# Designing a minibinder against Cas1

Our target was the CRISPR-associated endonuclease Cas1 from Eubacteriales.

Target sequence: MILGEKPLFAFSNRNRRPPLDPVNALLSFAYSLLTHDCASALESVGLDAYVGFLHRDRPGRTSFALGLMEELRPCLADRFVLTLINNRVVHRDDFQFRENGAVYLTDSGRKVFLTHWQERKKTELKHPYLGEKIPWGLVPYVQALLLARTLRDDLEEYPPFLWK

Starting binder sequence: QSLSKESLEQIKSIIRIMTPFIMDNLEKLQNFLSQLVESFSKESLEVILEEFGKQVDIAKEQGLLSEESLKFVEKLRGKTLEEKIEIIKENR

Here is the predicted structure of the unmutated complex.
């Protein structure tokens, strides 16, 4: 019997500069992918992904891409990472533990992550505002469109993505 | 699995709205097409790329495509769905 080994996926705090455990490494990678998808979505509707909302609560530095990422993070990133862990998709060999304490995905870990990330994009949902089935990969694009319509006063207020 | 007619018409409408914003920049165009390939099943993707092709024709008539974007969309002309998917993926 081996005692005293820490569980590979123990998690106590979010850390990202650098990530210090496998869960934080997975979250950092998921957030980077999601932010990129959100930036691409905003550009597809003619918005500058990095312009901040100065007229709302703001202090003036939150970009559209980061704001959209924060809205979608629980369902598209956090739950996804939890699912990878709970389904045992990722293993110790998918992480590199550096001498400075940082933990990053290996090349094989990134490949496994991306394969599952892309597979999830094809899974369908009934979008809560549209009322029609769309693939999960389009959710950032639909929200970007709704944001653009709100900014043009075609909608009275932005309909947030309310999932569950 | 396939999307309903109503779902596909909603998605086509989204494509029509977005295509004018992406045709003038190859990177935006490639990112958009990559998201379509990643997001749709093969059956739905055929319908979706047909609608995209119609928007390309409209954009050509309106002078909205950059030289680089035009060259890229011409690579897709006359290709099978599988060939189009491979061409779109090669720029990743």
């Amino acid at each position: 019997m081996i005692l005293g080994e820490k569980p590979l996926f123990a998690f106590s705090n979010r850390n990202r500069r650098p990530p210090l455990d496998p869960v934080n490494a997975l979250l950092s990678f998921a957030y980077s992918l999601l932010t990129h998808d959100c930036a691409s979505a905003l550009e597809s509707v003619g918005l500058d992904a990095y312009v901040g909302f100065l007229h709302r609560d703001r202090p003036g530095r939150t970009s559209f891409a980061l704001g959209l990422m924060e809205e979608l993070r629980p369902c598209l990133a956090d739950r996804f990472v939890l699912t990878l862990i709970n389904n045992r998709v990722v293993h110790r060999d998918d992480f590199q533990f550096r001498e400075n304490g940082a933990v990053y995905l290996t090349d094989s870990g990134r490949k496994v992550f991306l394969t599952h990330w892309q597979e999830r994009k094809k899974t369908e949902l009934k979008h809560p505002y549209l009322g029609e089935k769309i693939p999960w990969g389009l959710v950032p694009y639909v929200q970007a469109l709704l944001l653009a319509r709100t900014l043009r006063d075609d909608l009275e207020e932005y309909p947030p993505f309310l999932w569950k | 699995q396939s999307l309903s007619k109503e779902s596909l018409e909603q998605i086509k409408s989204i494509i029509r709205i977005m295509t004018p914003f992406i045709m003038d920049n190859l990177e935006k165009l490639q990112n958009f097409l990559s998201q379509l390939v990643e997001s749709f099943s093969k059956e739905s993707l055929e319908v979706i790329l047909e609608e995209f092709g119609k928007q390309v024709d409209i954009a050509k008539e309106q002078g909205l495509l950059s030289e680089e974007s035009l060259k890229f969309v011409e690579k897709l002309r006359g290709k099978t769905l599988e060939e189009k998917i491979e061409i779109i993926k090669e720029n990743r």

The structures and binding effects you will meet here were predicted by computation, not measured in experiments.

## 1. S39T

Let's begin in the binder's second helix, with S39T. The original serine rested against the target's Pro135 and Gly137.

This variant came out far behind the starting design in the prediction, and it could not be placed reliably on the target. Threonine adds only a methyl group, so the site may have had very little room. The starting design remained the current lead.

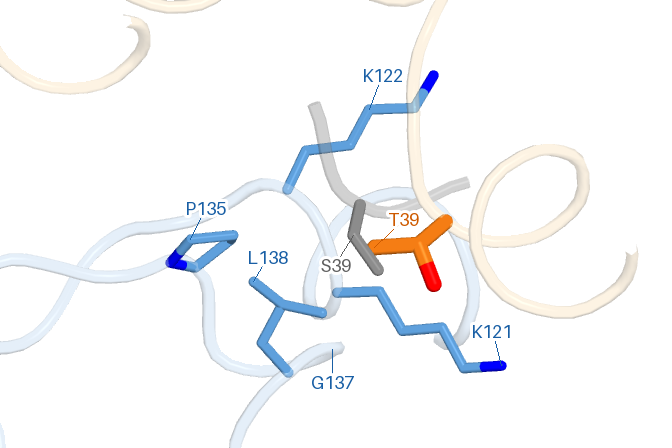
S39T near target Pro135 and Gly137, with the old side chain gray, the new one orange and target residues blue. These views use one predicted model apiece and draw its polar contacts as dashes; the text goes by what most predictions agree on, which may be fewer bonds.

## 2. Q10T

Over in the first helix, Q10T replaced a glutamine that lay against the target's Leu130.

The prediction put this design ahead, and it became the current lead. Yet the threonine only grazed target Leu130 and Glu132, so the contacts offered no clear explanation.

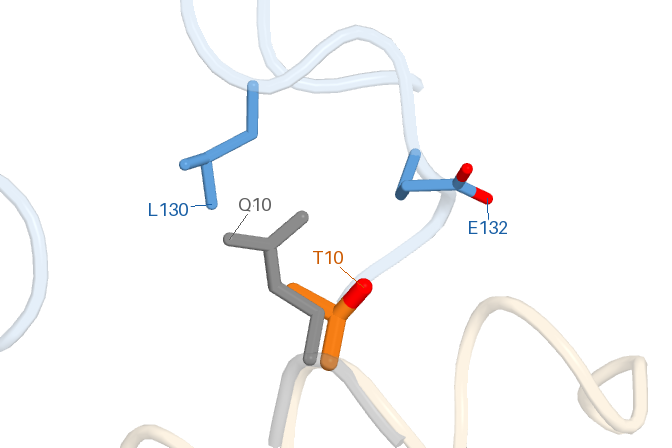
Q10T beside target Leu130 and Glu132.

## 3. F21H

With Thr10 carried forward, we move along the same helix to F21H. The phenylalanine had covered target Ser44, Val45 and Gly46, where a helix runs into a loop.

This step fell far behind in the prediction and was dropped. Histidine kept the first two contacts and lost Gly46. Its ring is smaller and more polar, but that modest change in contacts did not readily explain so large a setback.

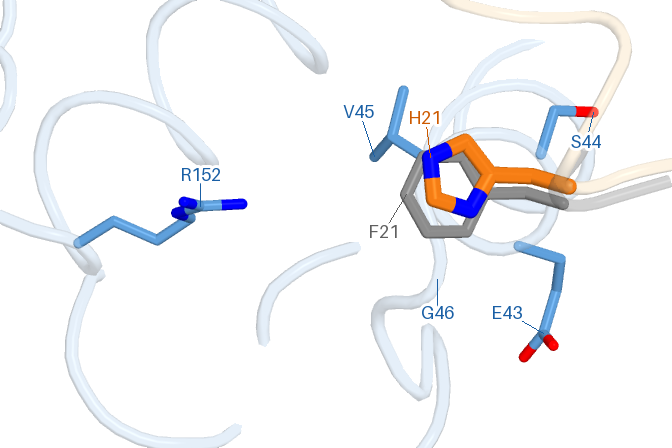
F21H with target Ser44, Val45 and Gly46.

## 4. S39W

Now consider S39W, which put tryptophan where the binder's serine had met target Pro135 and Gly137.

The result landed far behind the current lead in the prediction and was discarded. No dependable binding arrangement emerged. If space beside that proline and glycine was tight, a double ring would have been hard to accommodate.

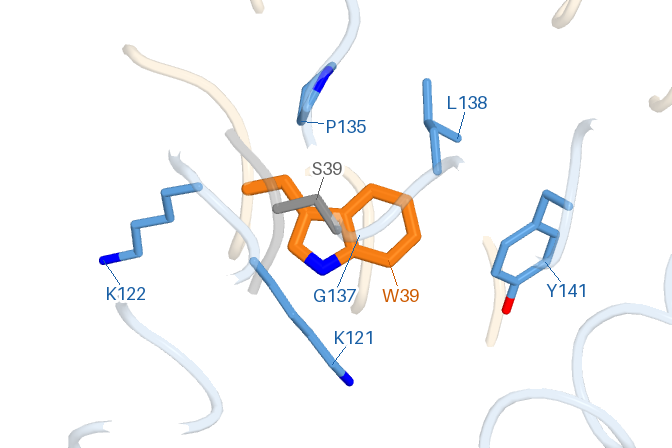
S39W near target Pro135, Gly137 and Leu138.

## 5. M18V and E38S

Here two substitutions came together. M18V replaced a first-helix methionine touching target Ser44, Val45 and Tyr141, while E38S replaced a second-helix glutamate that formed a salt bridge with target Lys121.

The pair came out far behind in the prediction, and neither was kept. Valine reached only Ser44, and serine could not make the bridge. Binder Phe32 gained contact with Tyr141, but Leu3 lost target Lys133 and Ser7 lost a hydrogen bond to target Glu132. Shorter reach, lost charge or both could have been responsible.

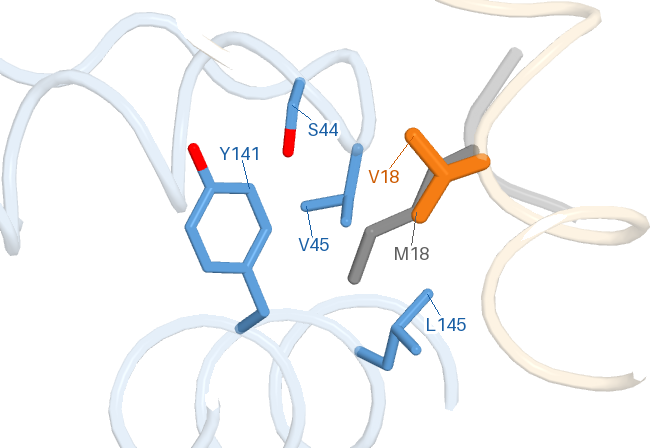
M18V among target Ser44, Val45, Tyr141 and Leu145.

## 6. Q35E and E38R

Next, Q35E and E38R rearranged charge on the second helix. Binder Gln35 had touched target Tyr141 and hydrogen-bonded to Lys121 and the Gly137 backbone; binder Glu38 had paired with that same lysine.

In the prediction, this design finished far behind, leaving the current lead in place. Glu35 took over the salt bridge but sat near the target's negative Asp37, while Arg38 leaned on target Gln118. Like charges may have repelled at either position, though we cannot separate the two effects.

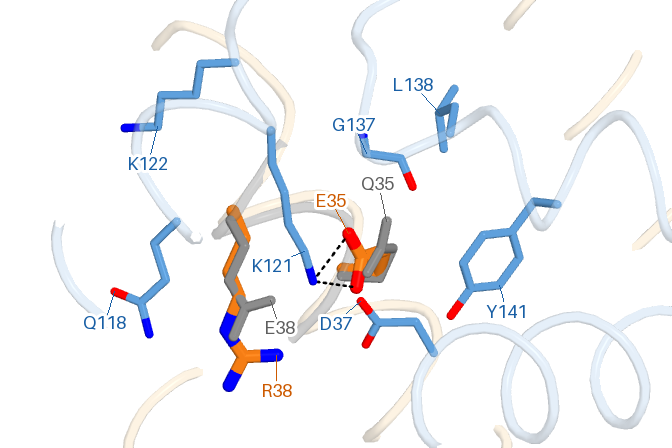
Q35E and E38R with target Asp37, Gln118, Lys121 and Tyr141.

## 7. I17E

What would you expect from I17E? It put a charge in the first helix, where isoleucine had made a hydrophobic contact with target Leu145.

It came out ahead in the prediction and joined Q10T in the current lead. Glutamate still touched Leu145 and added salt bridges to Arg149 and Arg152 on the same target helix. That probably explained the gain: its carbon stem suited the leucine, and its charged tip suited the arginines. Elsewhere, binder Ser7 and Thr10 gained contacts, while Phe21 lost target Ser44.

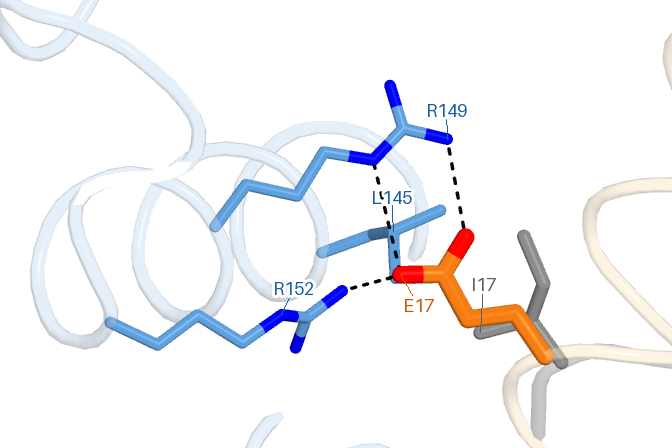
I17E beside target Leu145, Arg149 and Arg152.

## 8. E6K

E6K reversed a charge near the start of the first helix, where the glutamate had only brushed target Glu132.

The two designs came out about level in the prediction, so the current lead stood. Lysine did form a salt bridge with Glu132. Charged groups give up favorable interactions with water when they pair, which may have cancelled the benefit.

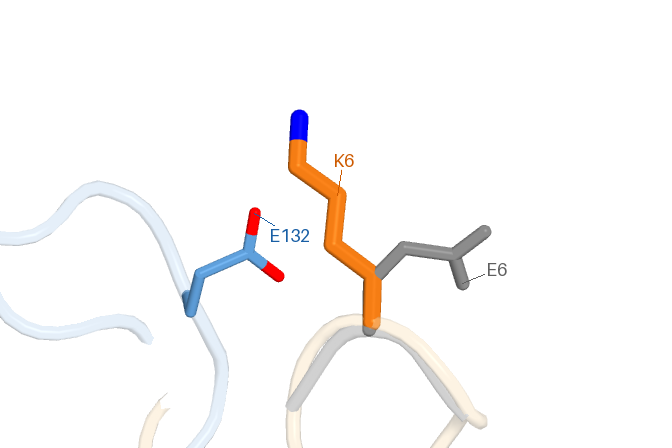
E6K next to target Glu132.

## 9. L3F and Q35T

This step combined L3F, in the binder's opening loop, with Q35T in its second helix. The leucine had touched target Glu124 and Lys133. The glutamine had hydrogen-bonded to target Asp37 and Lys121 and rested on Tyr141.

Together they moved ahead in the prediction, and both entered the current lead. Phenylalanine kept the leucine's partners and extended along the target strand to Ile134 and Pro135. Threonine retained Tyr141 without those hydrogen bonds. Binder Gln1 and Thr10 also gained contacts, while Ile11 and Ile14 lost some. The ring's broader coverage was a plausible contributor, but neither substitution was tested alone.

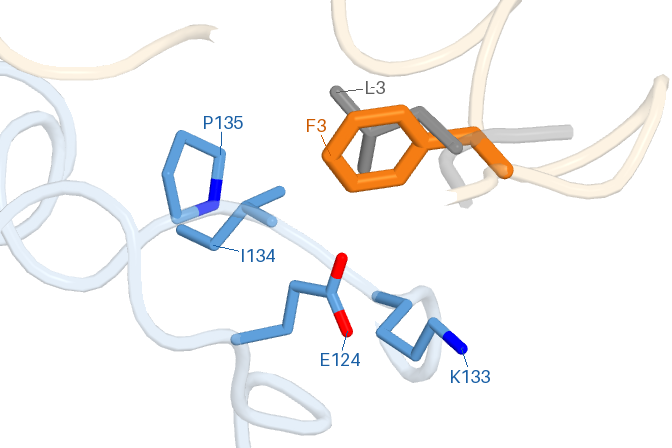
L3F with target Glu124, Lys133, Ile134 and Pro135.

## 10. E6M and I14L

Back in the first helix, we have E6M and I14L. The glutamate had scarcely reached target Glu132, and the isoleucine had sat against target Val142.

The prediction placed this pair behind the current lead, and it was set aside. Methionine touched Glu132, while leucine traded Val142 for target Tyr141 and Leu145. Binder Gln1 also lost its hold on target Lys122 and Glu124. Those losses may have outweighed the gains, though we cannot assign them to one substitution.

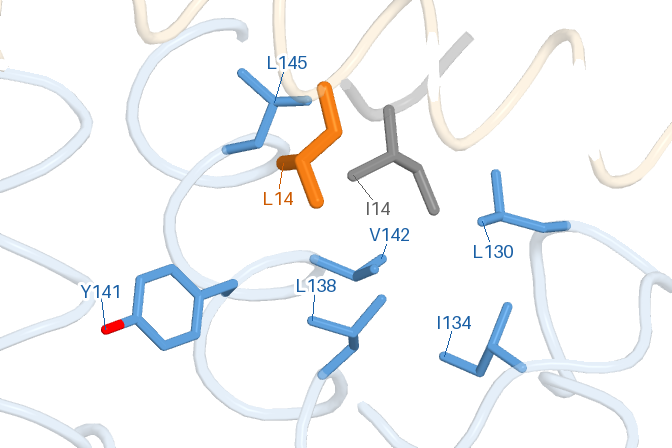
I14L near target Tyr141, Val142 and Leu145.

## 11. V47E

V47E takes us to the binder's third helix, where the valine had no lasting contact with the target.

This one finished roughly even in the prediction and was not adopted. Glutamate found no steady partner either, presumably because the position lay outside the interface.

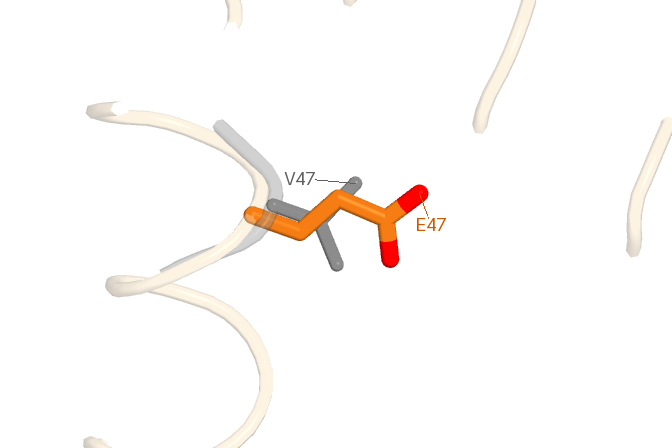
V47E, with no target residue near enough to be shown.

## 12. S39E

With S39E, a negative side chain replaced the second-helix serine, which in the current lead rested on target Pro135.

The variant ended far behind in the prediction, with no trustworthy placement on the target, so serine stayed. Although target lysines lay nearby, glutamate probably needed more room than this site offered, as threonine and tryptophan had suggested.

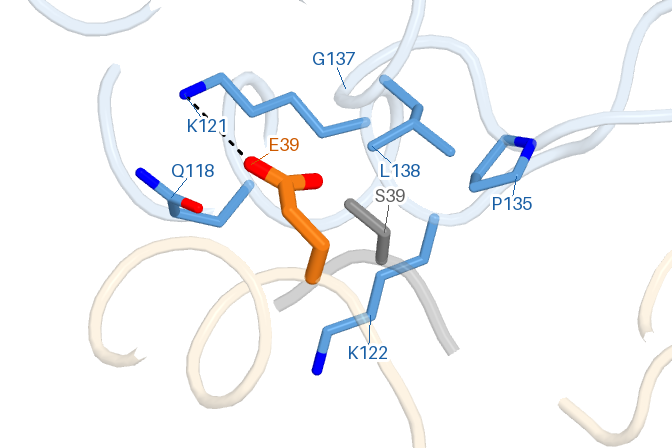
S39E near target Lys121, Lys122 and Pro135.

## 13. M18I and F21E

Now take M18I and F21E, about a turn apart on the first helix. Both original residues had touched target Val45 and Leu145, and the methionine had also reached Tyr141.

The pair came out about level in the prediction, and the current lead was retained. Isoleucine kept Tyr141 and Leu145, glutamate merely skimmed target Ser44, and binder Ile14 picked up Leu145. Perhaps this hydrophobic packing made up for the missing ring. In this setting, at least, position 21 did not need to be aromatic.

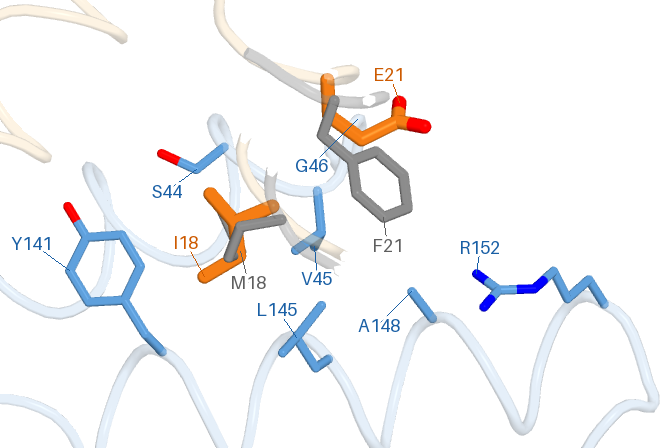
M18I and F21E with target Ser44, Val45, Tyr141 and Leu145.

## 14. R92E

R92E reversed the charge of the binder's C-terminal side chain, a loop arginine with no consistent target partner.

Neither design pulled clearly ahead in the prediction, so arginine remained. The glutamate also made no stable contact, which likely left its charge with little to influence.

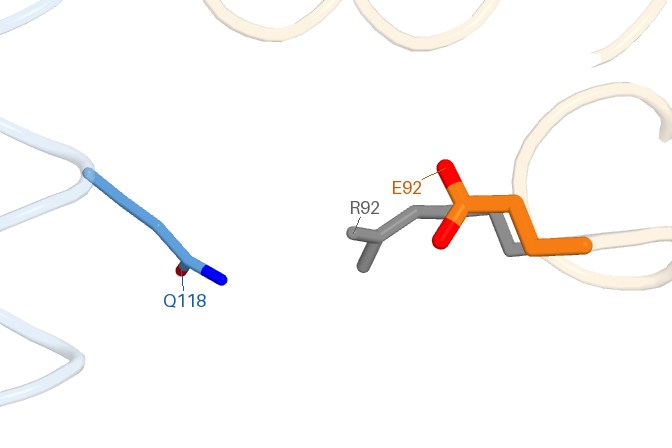
R92E with target Gln118.

## 15. F3Y and S39D

Here F3Y added a hydroxyl to the loop ring that touched target Glu124, Lys133, Ile134 and Pro135. Alongside it, S39D replaced the serine against Pro135.

This combination came out far behind in the prediction and was not kept. Tyrosine hydrogen-bonded to the backbone of target Lys122 but left Lys133 and Ile134, while aspartate formed a salt bridge with target Lys121. Binder Gln1, Ser7 and Phe21 lost contacts too. Earlier steps made crowding at position 39 a reasonable suspect, although tyrosine may have contributed.

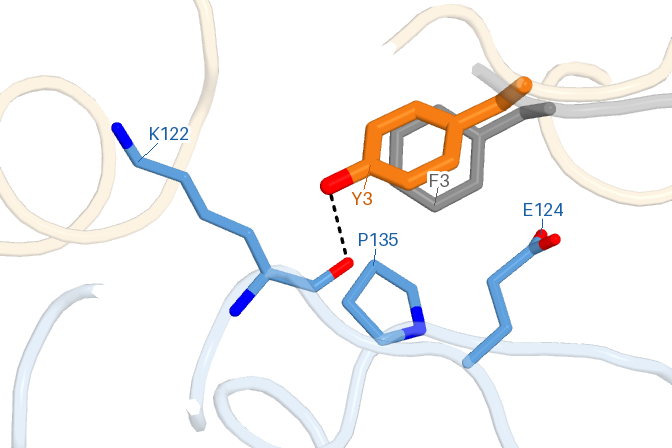
F3Y near target Lys122, Glu124 and Pro135, with the old binder overlaid on the new pose.

## 16. Q1N and I14M

Q1N shortened the binder's first residue, which had touched target Glu124 and hydrogen-bonded to the Lys122 backbone. Its companion, I14M, replaced the first-helix isoleucine against target Val142.

The prediction was essentially a tie, and the current lead stayed. Asparagine lost the hydrogen bond and hardly met Glu124, whereas methionine kept Val142 and added target Leu145. Other contacts shifted both ways, so gains and losses may have balanced.

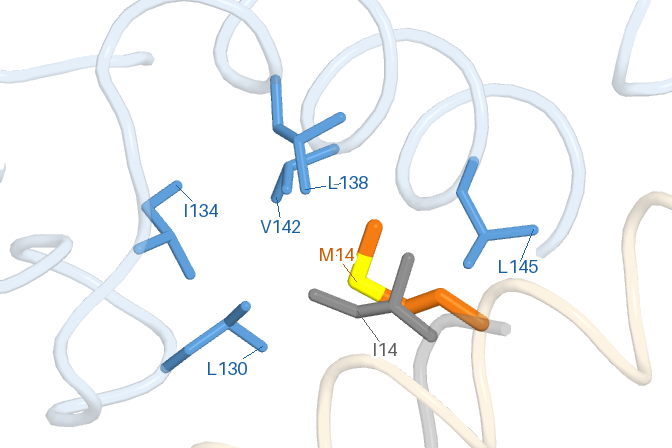
I14M among target Leu138, Val142 and Leu145.

## 17. N31E

On the second helix, N31E replaced an asparagine that made only glancing contact with target Ser40 and Tyr141.

It ran about even with the current lead in the prediction and was not carried forward. Glutamate settled against Ser40 and hydrogen-bonded to target His36. The cost of drawing a charge partly out of water may have offset those contacts.

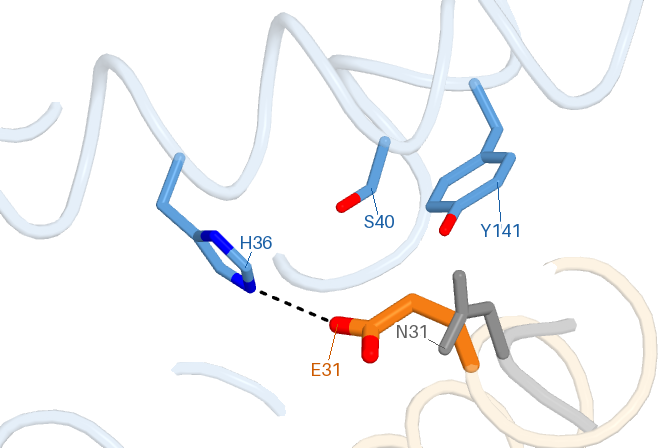
N31E beside target His36, Ser40 and Tyr141.

## 18. F21Y and F32I

F21Y and F32I changed a phenylalanine on each of the first two helices. Binder Phe21 had touched target Val45 and Leu145, and binder Phe32 had leaned on target Tyr141.

These came out about level in the prediction, leaving the current lead unchanged. Tyrosine exchanged Leu145 for target Gly46, while isoleucine kept Tyr141 and added target Ser44. The pair seemed to offer a comparable way of covering the same surface.

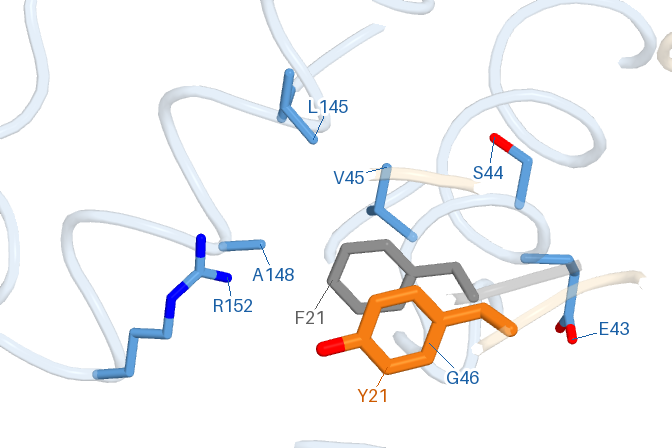
F21Y with target Val45, Gly46 and Leu145.

## What this target wants from a binder

The best design overall was the one from step 9, carrying L3F, Q10T, I17E and Q35T. It came out far ahead of the starting design in the prediction, with a confidently modelled interface.

Final binder sequence: QSFSKESLETIKSIIREMTPFIMDNLEKLQNFLSTLVESFSKESLEVILEEFGKQVDIAKEQGLLSEESLKFVEKLRGKTLEEKIEIIKENR

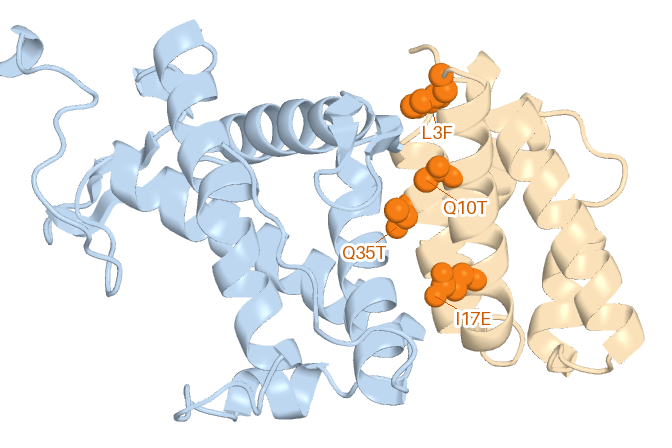
The final complex, with the target pale blue, the binder pale orange and side chains that differ from the start shown as orange spheres.

So what should you take away? The predictions favored glutamate at binder position 17, pairing with target Arg149 and Arg152 while still touching Leu145. They also favored threonine at 10, for unclear reasons, and phenylalanine at 3 together with threonine at 35. That phenylalanine lay across the target's strands, where binder Ser2 and Ser7 supplied hydrogen bonds.

In the middle of the interface, binder Ile14, Met18, Phe21 and Phe32 covered a largely hydrophobic patch formed by target Val45, Tyr141, Val142 and Leu145. Nearby, binder Phe40 met target Pro135 and Leu138. Several paired substitutions in the central patch were tolerated, but histidine at 21 was disfavored, as were the pairs containing valine at 18 or leucine at 14.

The predictions also supported keeping binder Glu38 opposite target Lys121, although it was never changed alone. Extra polar contacts from positions 6 and 31 brought no clear predicted advantage, nor did charge changes at 47 and 92. Above all, the predictions favored leaving a small serine at binder position 39, against target Pro135: every design with something larger there came out far behind.